Researcher: A tyrosine on one of the target's helices sits amid a cluster of binder side chains. The target is the polymerase beta nucleotidyltransferase domain-containing protein from Candidatus Melainabacteria bacterium GWF2_37_15, and the binder is an 84-residue minibinder.

Target sequence: MTAKAEKIAEELRNSLKEREDFEGLYLYGSQAKGTQHEDSDIDIAGVFIQDVSYDREITLKVYDIDLKHDIVIDFQRVTKEQLIQNPVYFNEIKKGKYYGR

Starting binder: MKKKKHKLTDEEKKARLQRIKRIIRLAYRKYEKLQKRLKPLKKAMKKGKGKKLIKSLMLEAIEDLEILEIIIAIYMMRYIEIKQ

Modeller: That is the target's Tyr63, which both binder helices touch. All the structures and binding outcomes here are computed predictions, not measurements.

Researcher: Does K30Q, in the binder's first helix, give the target a stronger partner?

Modeller: No, a far weaker one is predicted. Lys30 lies against the target's Tyr63 and Val72, forms a salt bridge with Asp66 and hydrogen-bonds to the Ile73 backbone. With glutamine, no reliable binding arrangement emerges, perhaps because a shorter, neutral side chain cannot supply that bridge.

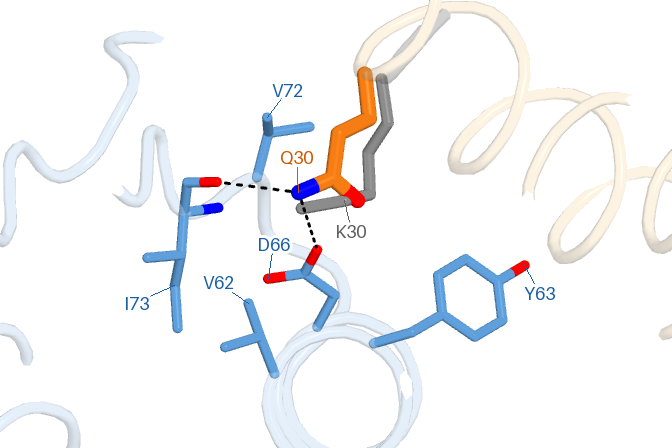
K30Q near the target's Tyr63, Asp66 and Ile73, with the old side chain gray, the new one orange and target residues blue. Dashes in these pictures mark polar contacts in a single prediction; a bond that most other predictions lack is treated as absent in the text.

Researcher: What's E60S, in the second helix, likely to do to binding?

Modeller: Likely enhance it. Glu60 touches the target's Ser53 and Gln76 and pairs with Arg77, whereas serine keeps only the Ser53 contact. The binder's Ser56 gains a hydrogen bond to the target's Gln82, while its Lys33 loses a salt bridge to Asp74. The contacts don't readily explain the gain, but E60S joins the best design so far.

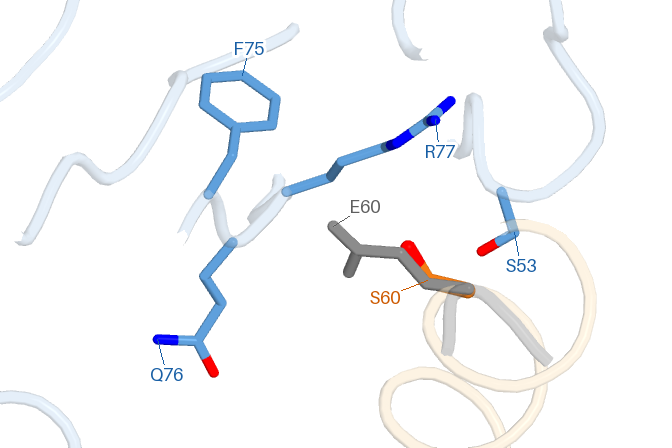
E60S with the target's Ser53, Gln76 and Arg77.

Researcher: Is binding gained or reduced with L41A, in the first helix?

Modeller: Reduced, in the prediction. Leu41 only grazes the target's Tyr89, and alanine makes no lasting contact, although the binder's Leu59 picks up the target's Tyr54. Leucine may help support the binder's own fold, and it stays.

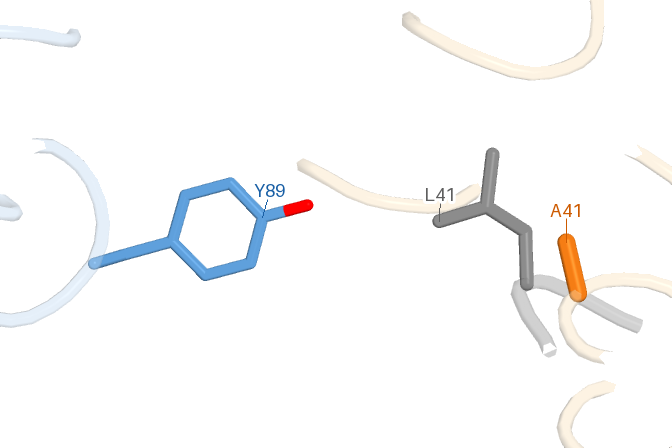
L41A beside the target's Tyr89.

Researcher: Do K7E, in a binder loop, and K30E together make a stronger partner?

Modeller: No, a much weaker one is expected, with no dependable docking. Lys7 has no stable contact to lose, while Glu30 would bring negative charge toward the target's Asp66. I suspect position 30, but this variant cannot separate the swaps.

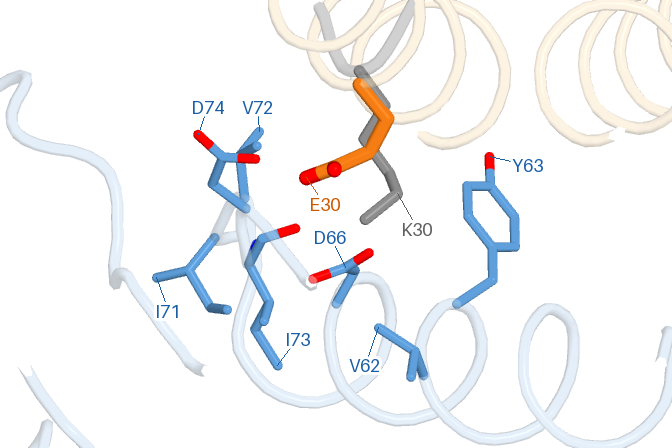
K30E near the target's Tyr63 and Asp66, with the variant laid onto the earlier design's pose.

Researcher: What are L26I and L59A, one in each helix, likely to do?

Modeller: Likely enhance binding. Ile26 keeps leucine's contacts with the target's Tyr63, Asp66 and Leu67 and adds Asp70. The binder's Arg22 now touches Asp70 too, and Arg25 forms a salt bridge with it. Position 59 skims the target's Ser53 and Tyr54 before and after. Branched isoleucine may seat the first helix better, but neither swap can take sole credit. Both are carried forward.

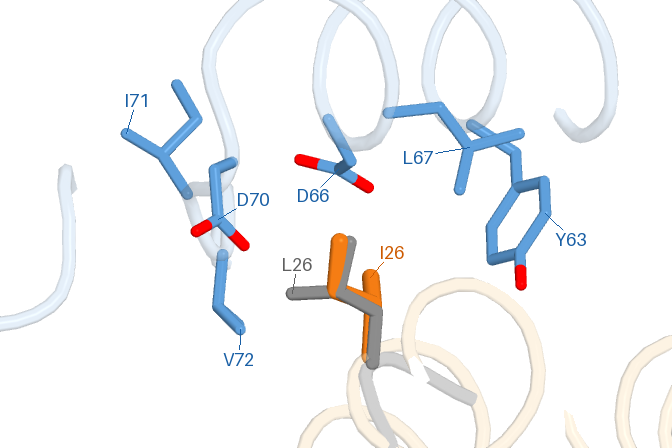
L26I with the target's Tyr63, Asp66, Leu67 and Asp70.

Researcher: Is binding gained or reduced with K30E alone?

Modeller: Greatly reduced, as modelled. Lysine's links to the target's Asp66 and Ile73 vanish, and the binder docks differently, with Glu30 just brushing the target's Tyr54. Repulsion from Asp66 is plausible, though the glutamine variant suggests that losing lysine is damaging enough.

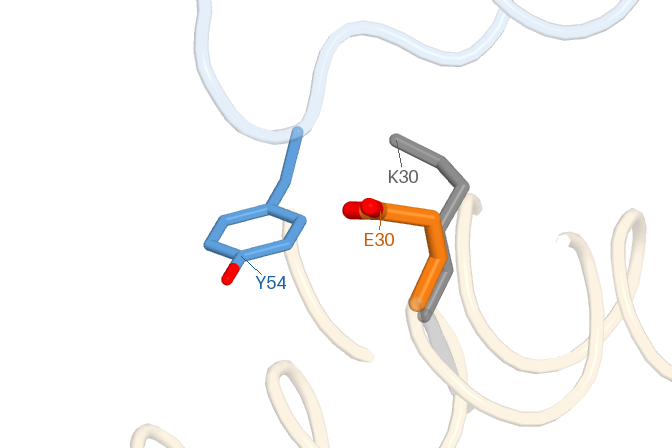
K30E near the target's Tyr54, with the old binder laid onto the new pose.

Researcher: Does I23A, in the first helix, give a stronger partner than the best design so far?

Modeller: Yes, a stronger one is predicted. Alanine gives up isoleucine's contact with the target's Leu67 but keeps the backbone hydrogen bond to Tyr63, which needs no particular side chain. The binder's Tyr75 now meets Tyr63, while its Lys30, Leu57 and Leu68 lose touch with the target's Val72, Gln76 and Tyr63, respectively. Less bulk may let the helices settle differently around the ring. I23A is kept.

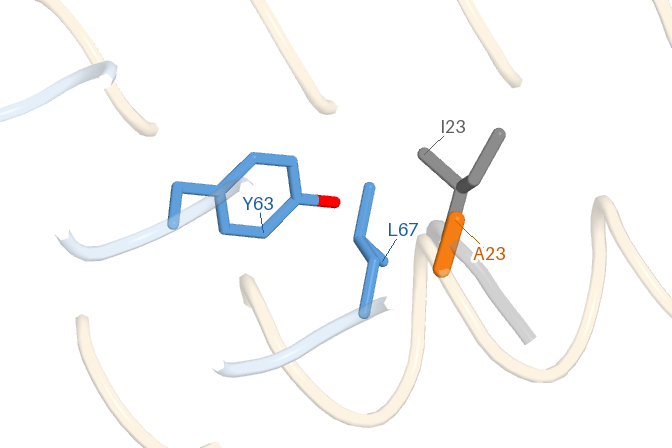
I23A with the target's Tyr63 and Leu67.

Researcher: With Ala23 in place, what's K30E likely to do?

Modeller: Likely diminish binding sharply. Lys30 still holds the target's Tyr63, Asp66 and Ile73, whereas glutamate finds no lasting partner and the binder sits differently. Ala23 apparently cannot compensate.

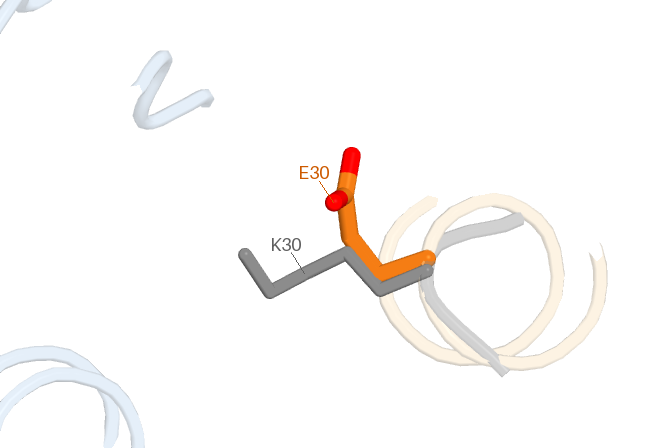
K30E with the old binder laid onto the new pose, where no target residue is close enough to draw.

Researcher: Is binding gained or reduced when K30E is paired with K52S, in the second helix?

Modeller: Greatly reduced, by prediction. The pose changes and lysine's contacts at position 30 disappear. Position 52 stays clear of the target as either residue. K30E alone already causes a large drop, and serine offers no evident rescue.

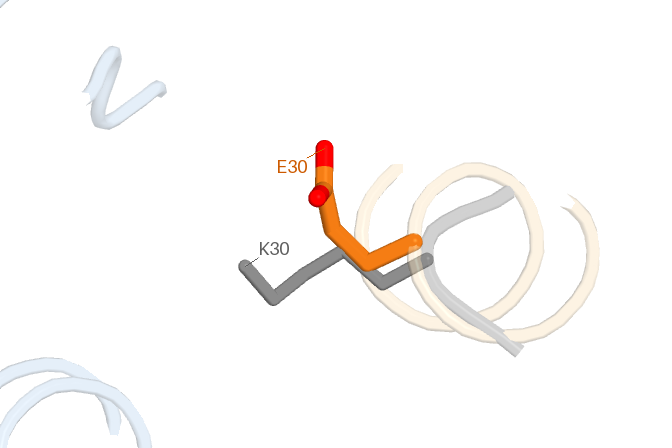
K30E in the K52S-bearing variant, with the old binder laid onto the new pose and no target residue near enough to draw.

Researcher: Does E63L, in the second helix, make a stronger partner?

Modeller: No, an equivalent one is expected. The binder's Glu63 rests against the target's Tyr54 and Arg56, forming a salt bridge with the arginine. Leucine loses the bridge, touches both residues and adds Asp55. Extra packing may offset the loss, or the bridge may matter little. Glu63 stays.

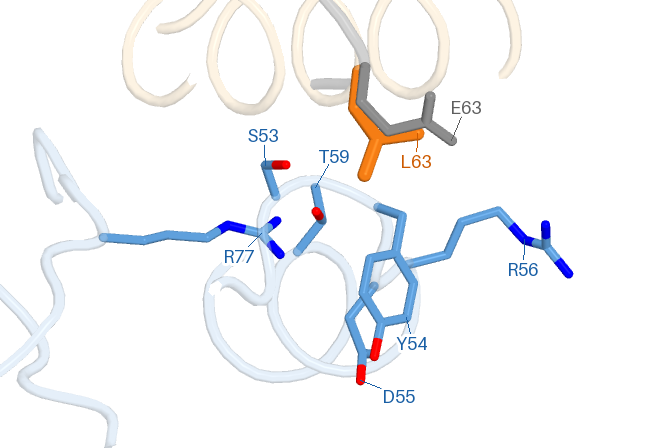
E63L with the target's Tyr54, Asp55 and Arg56.

Researcher: What's L53F, in the same helix, likely to do?

Modeller: Likely nothing. Phenylalanine occupies leucine's place against the target's Gln82, Asn86, Tyr89 and Phe90. The binder's Arg37, Ile54 and Ser56 gain contacts with the target's Gln76, Tyr89 and Ser53, respectively, without clear benefit. This partly aromatic patch seems to accept either hydrophobic residue, and leucine remains.

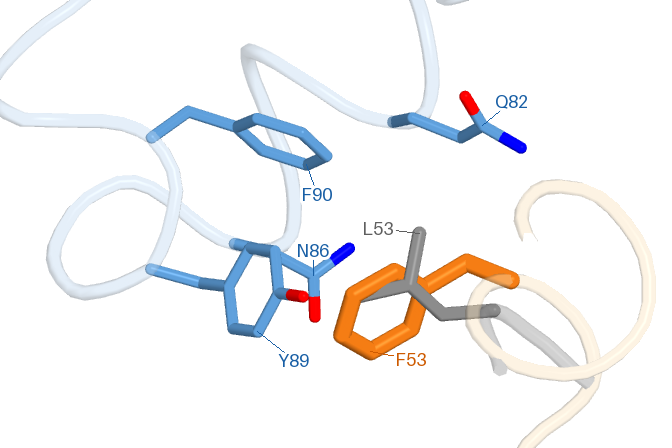
L53F with the target's Gln82, Asn86, Tyr89 and Phe90.

Researcher: Is binding gained or reduced with R25K, in the first helix?

Modeller: Neither; it's predicted to be about unchanged. Lysine keeps the charge but loses arginine's salt bridge to the target's Asp70. The binder's Arg22 also leaves Asp70, and Ser60 drops a hydrogen bond it has by now formed with the target's Arg77. These links appear dispensable, though the swap isn't adopted.

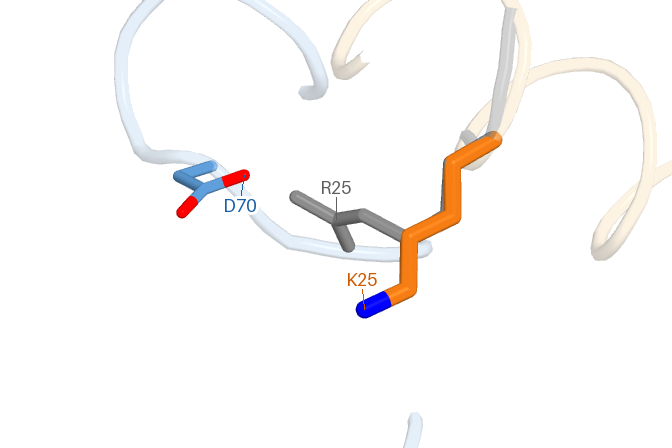
R25K beside the target's Asp70.

Researcher: Does K33R, further along that helix, give a stronger partner?

Modeller: No, a comparable one is predicted. Lys33 touches the target's Asp41 and Asp74 but forms a salt bridge only with Asp41, while arginine bridges both. A positive charge may be all this acidic spot needs, so Lys33 stays.

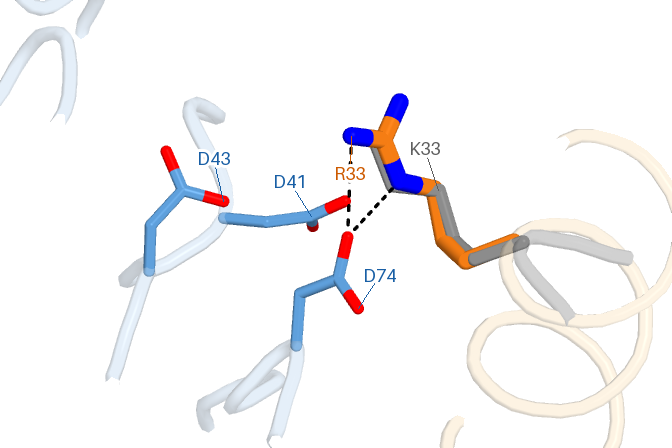
K33R with the target's Asp41, Asp43 and Asp74.

Researcher: What's I54V, in the second helix, likely to do?

Modeller: Likely nothing. Ile54 hardly reaches the target's Tyr89, and the shorter valine falls out of contact. So marginal a touch probably contributes little. Isoleucine is retained.

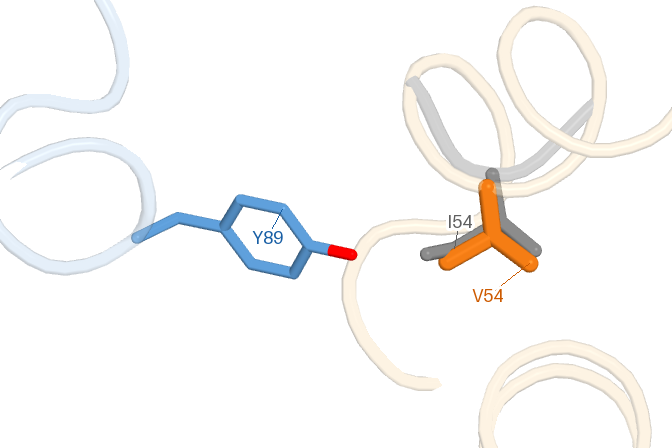
I54V beside the target's Tyr89.

Researcher: Is binding gained or reduced with E66D, also in the second helix?

Modeller: Neither; the predicted binding is much the same. The binder's Glu66 forms a salt bridge with the target's Arg56, which aspartate, one carbon shorter, doesn't keep. That pairing seems optional, but Glu66 stays.

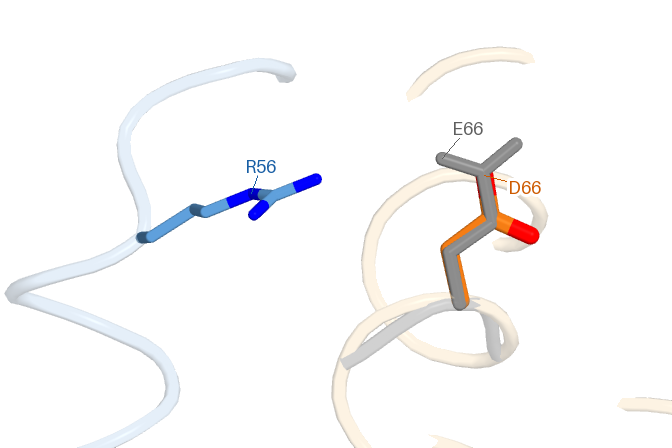
E66D beside the target's Arg56.

Researcher: Does E63A make a stronger partner?

Modeller: No, an equivalent one, as modelled. Alanine touches the target's Tyr54 but loses Arg56 entirely. Small shifts go both ways: the binder's Lys30 trades the target's Tyr63 for Val72, for instance, and Leu53 loses Phe90. Since leucine and alanine both serve, the salt bridge itself probably matters little. The best design so far is unchanged.

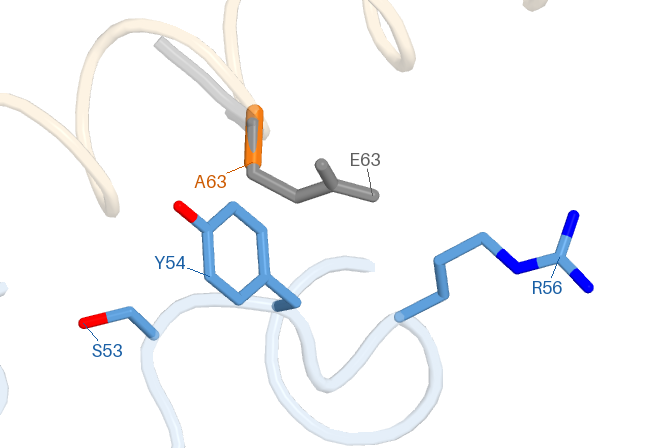
E63A with the target's Ser53, Tyr54 and Arg56.

Researcher: What's D64L, next door, likely to do?

Modeller: Likely diminish binding. The binder's Asp64 hydrogen-bonds to the target's Thr59 and forms a salt bridge with Arg77. Leucine still touches Thr59 but can make neither bond. The binder's Ser60 replaces Ser56 in bonding to the target's Ser53, while Lys30 and Ala59 lose the target's Tyr63 and Tyr54. The polar partners probably need a polar counterpart, so Asp64 stays.

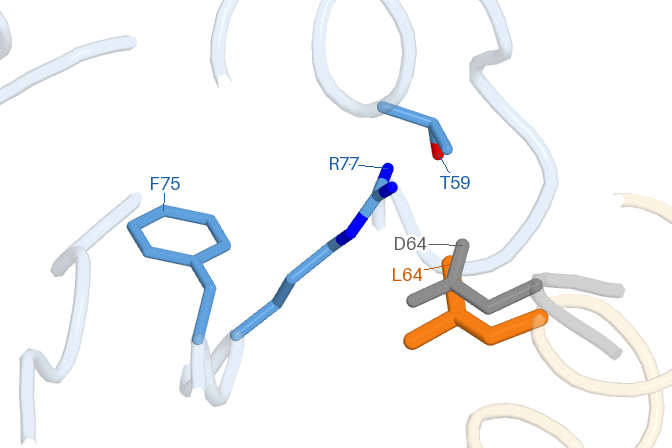
D64L with the target's Thr59, Phe75 and Arg77.

Researcher: Which design comes out best overall?

Modeller: The one carrying I23A, L26I, L59A and E60S. It is predicted to bind far better than the start, with a confidently modelled interface.

Final binder: MKKKKHKLTDEEKKARLQRIKRAIRIAYRKYEKLQKRLKPLKKAMKKGKGKKLIKSLMASAIEDLEILEIIIAIYMMRYIEIKQ

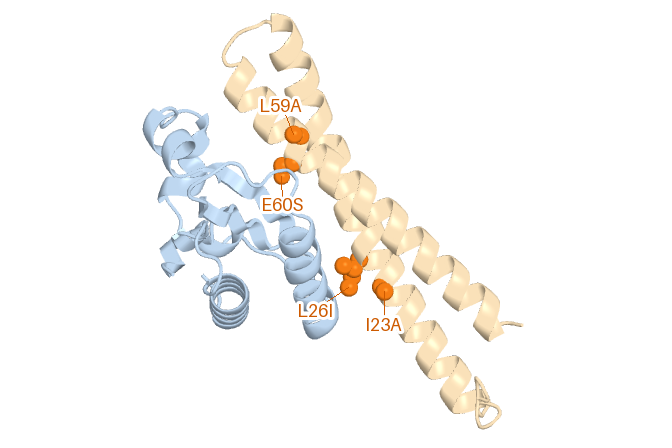
The final complex, with the target pale blue, the binder pale orange and side chains that differ from the start as orange spheres.

Researcher: What does this target want from a binder?

Modeller: Above all, the predictions favor lysine at binder position 30, reaching the target's Asp66 and Ile73 backbone. They also favor aspartate at 64, facing Thr59 and Arg77, and leucine over alanine at 41.

Around the target's Tyr63, they favor small Ala23 within a largely hydrophobic cluster of the binder's Ile26, Ala27, Ile71 and Tyr75, although Ile26 is only assessed together with Ala59. Serine does better than glutamate at binder position 60. Position 53 accepts leucine or phenylalanine against the target's Tyr89 and Phe90, and position 33 accepts lysine or arginine by Asp41 and Asp74.

Salt bridges from binder positions 25, 63 and 66 each look expendable, so more contacts needn't mean stronger predicted binding. The swaps to avoid are glutamine or glutamate at 30, leucine at 64 and alanine at 41.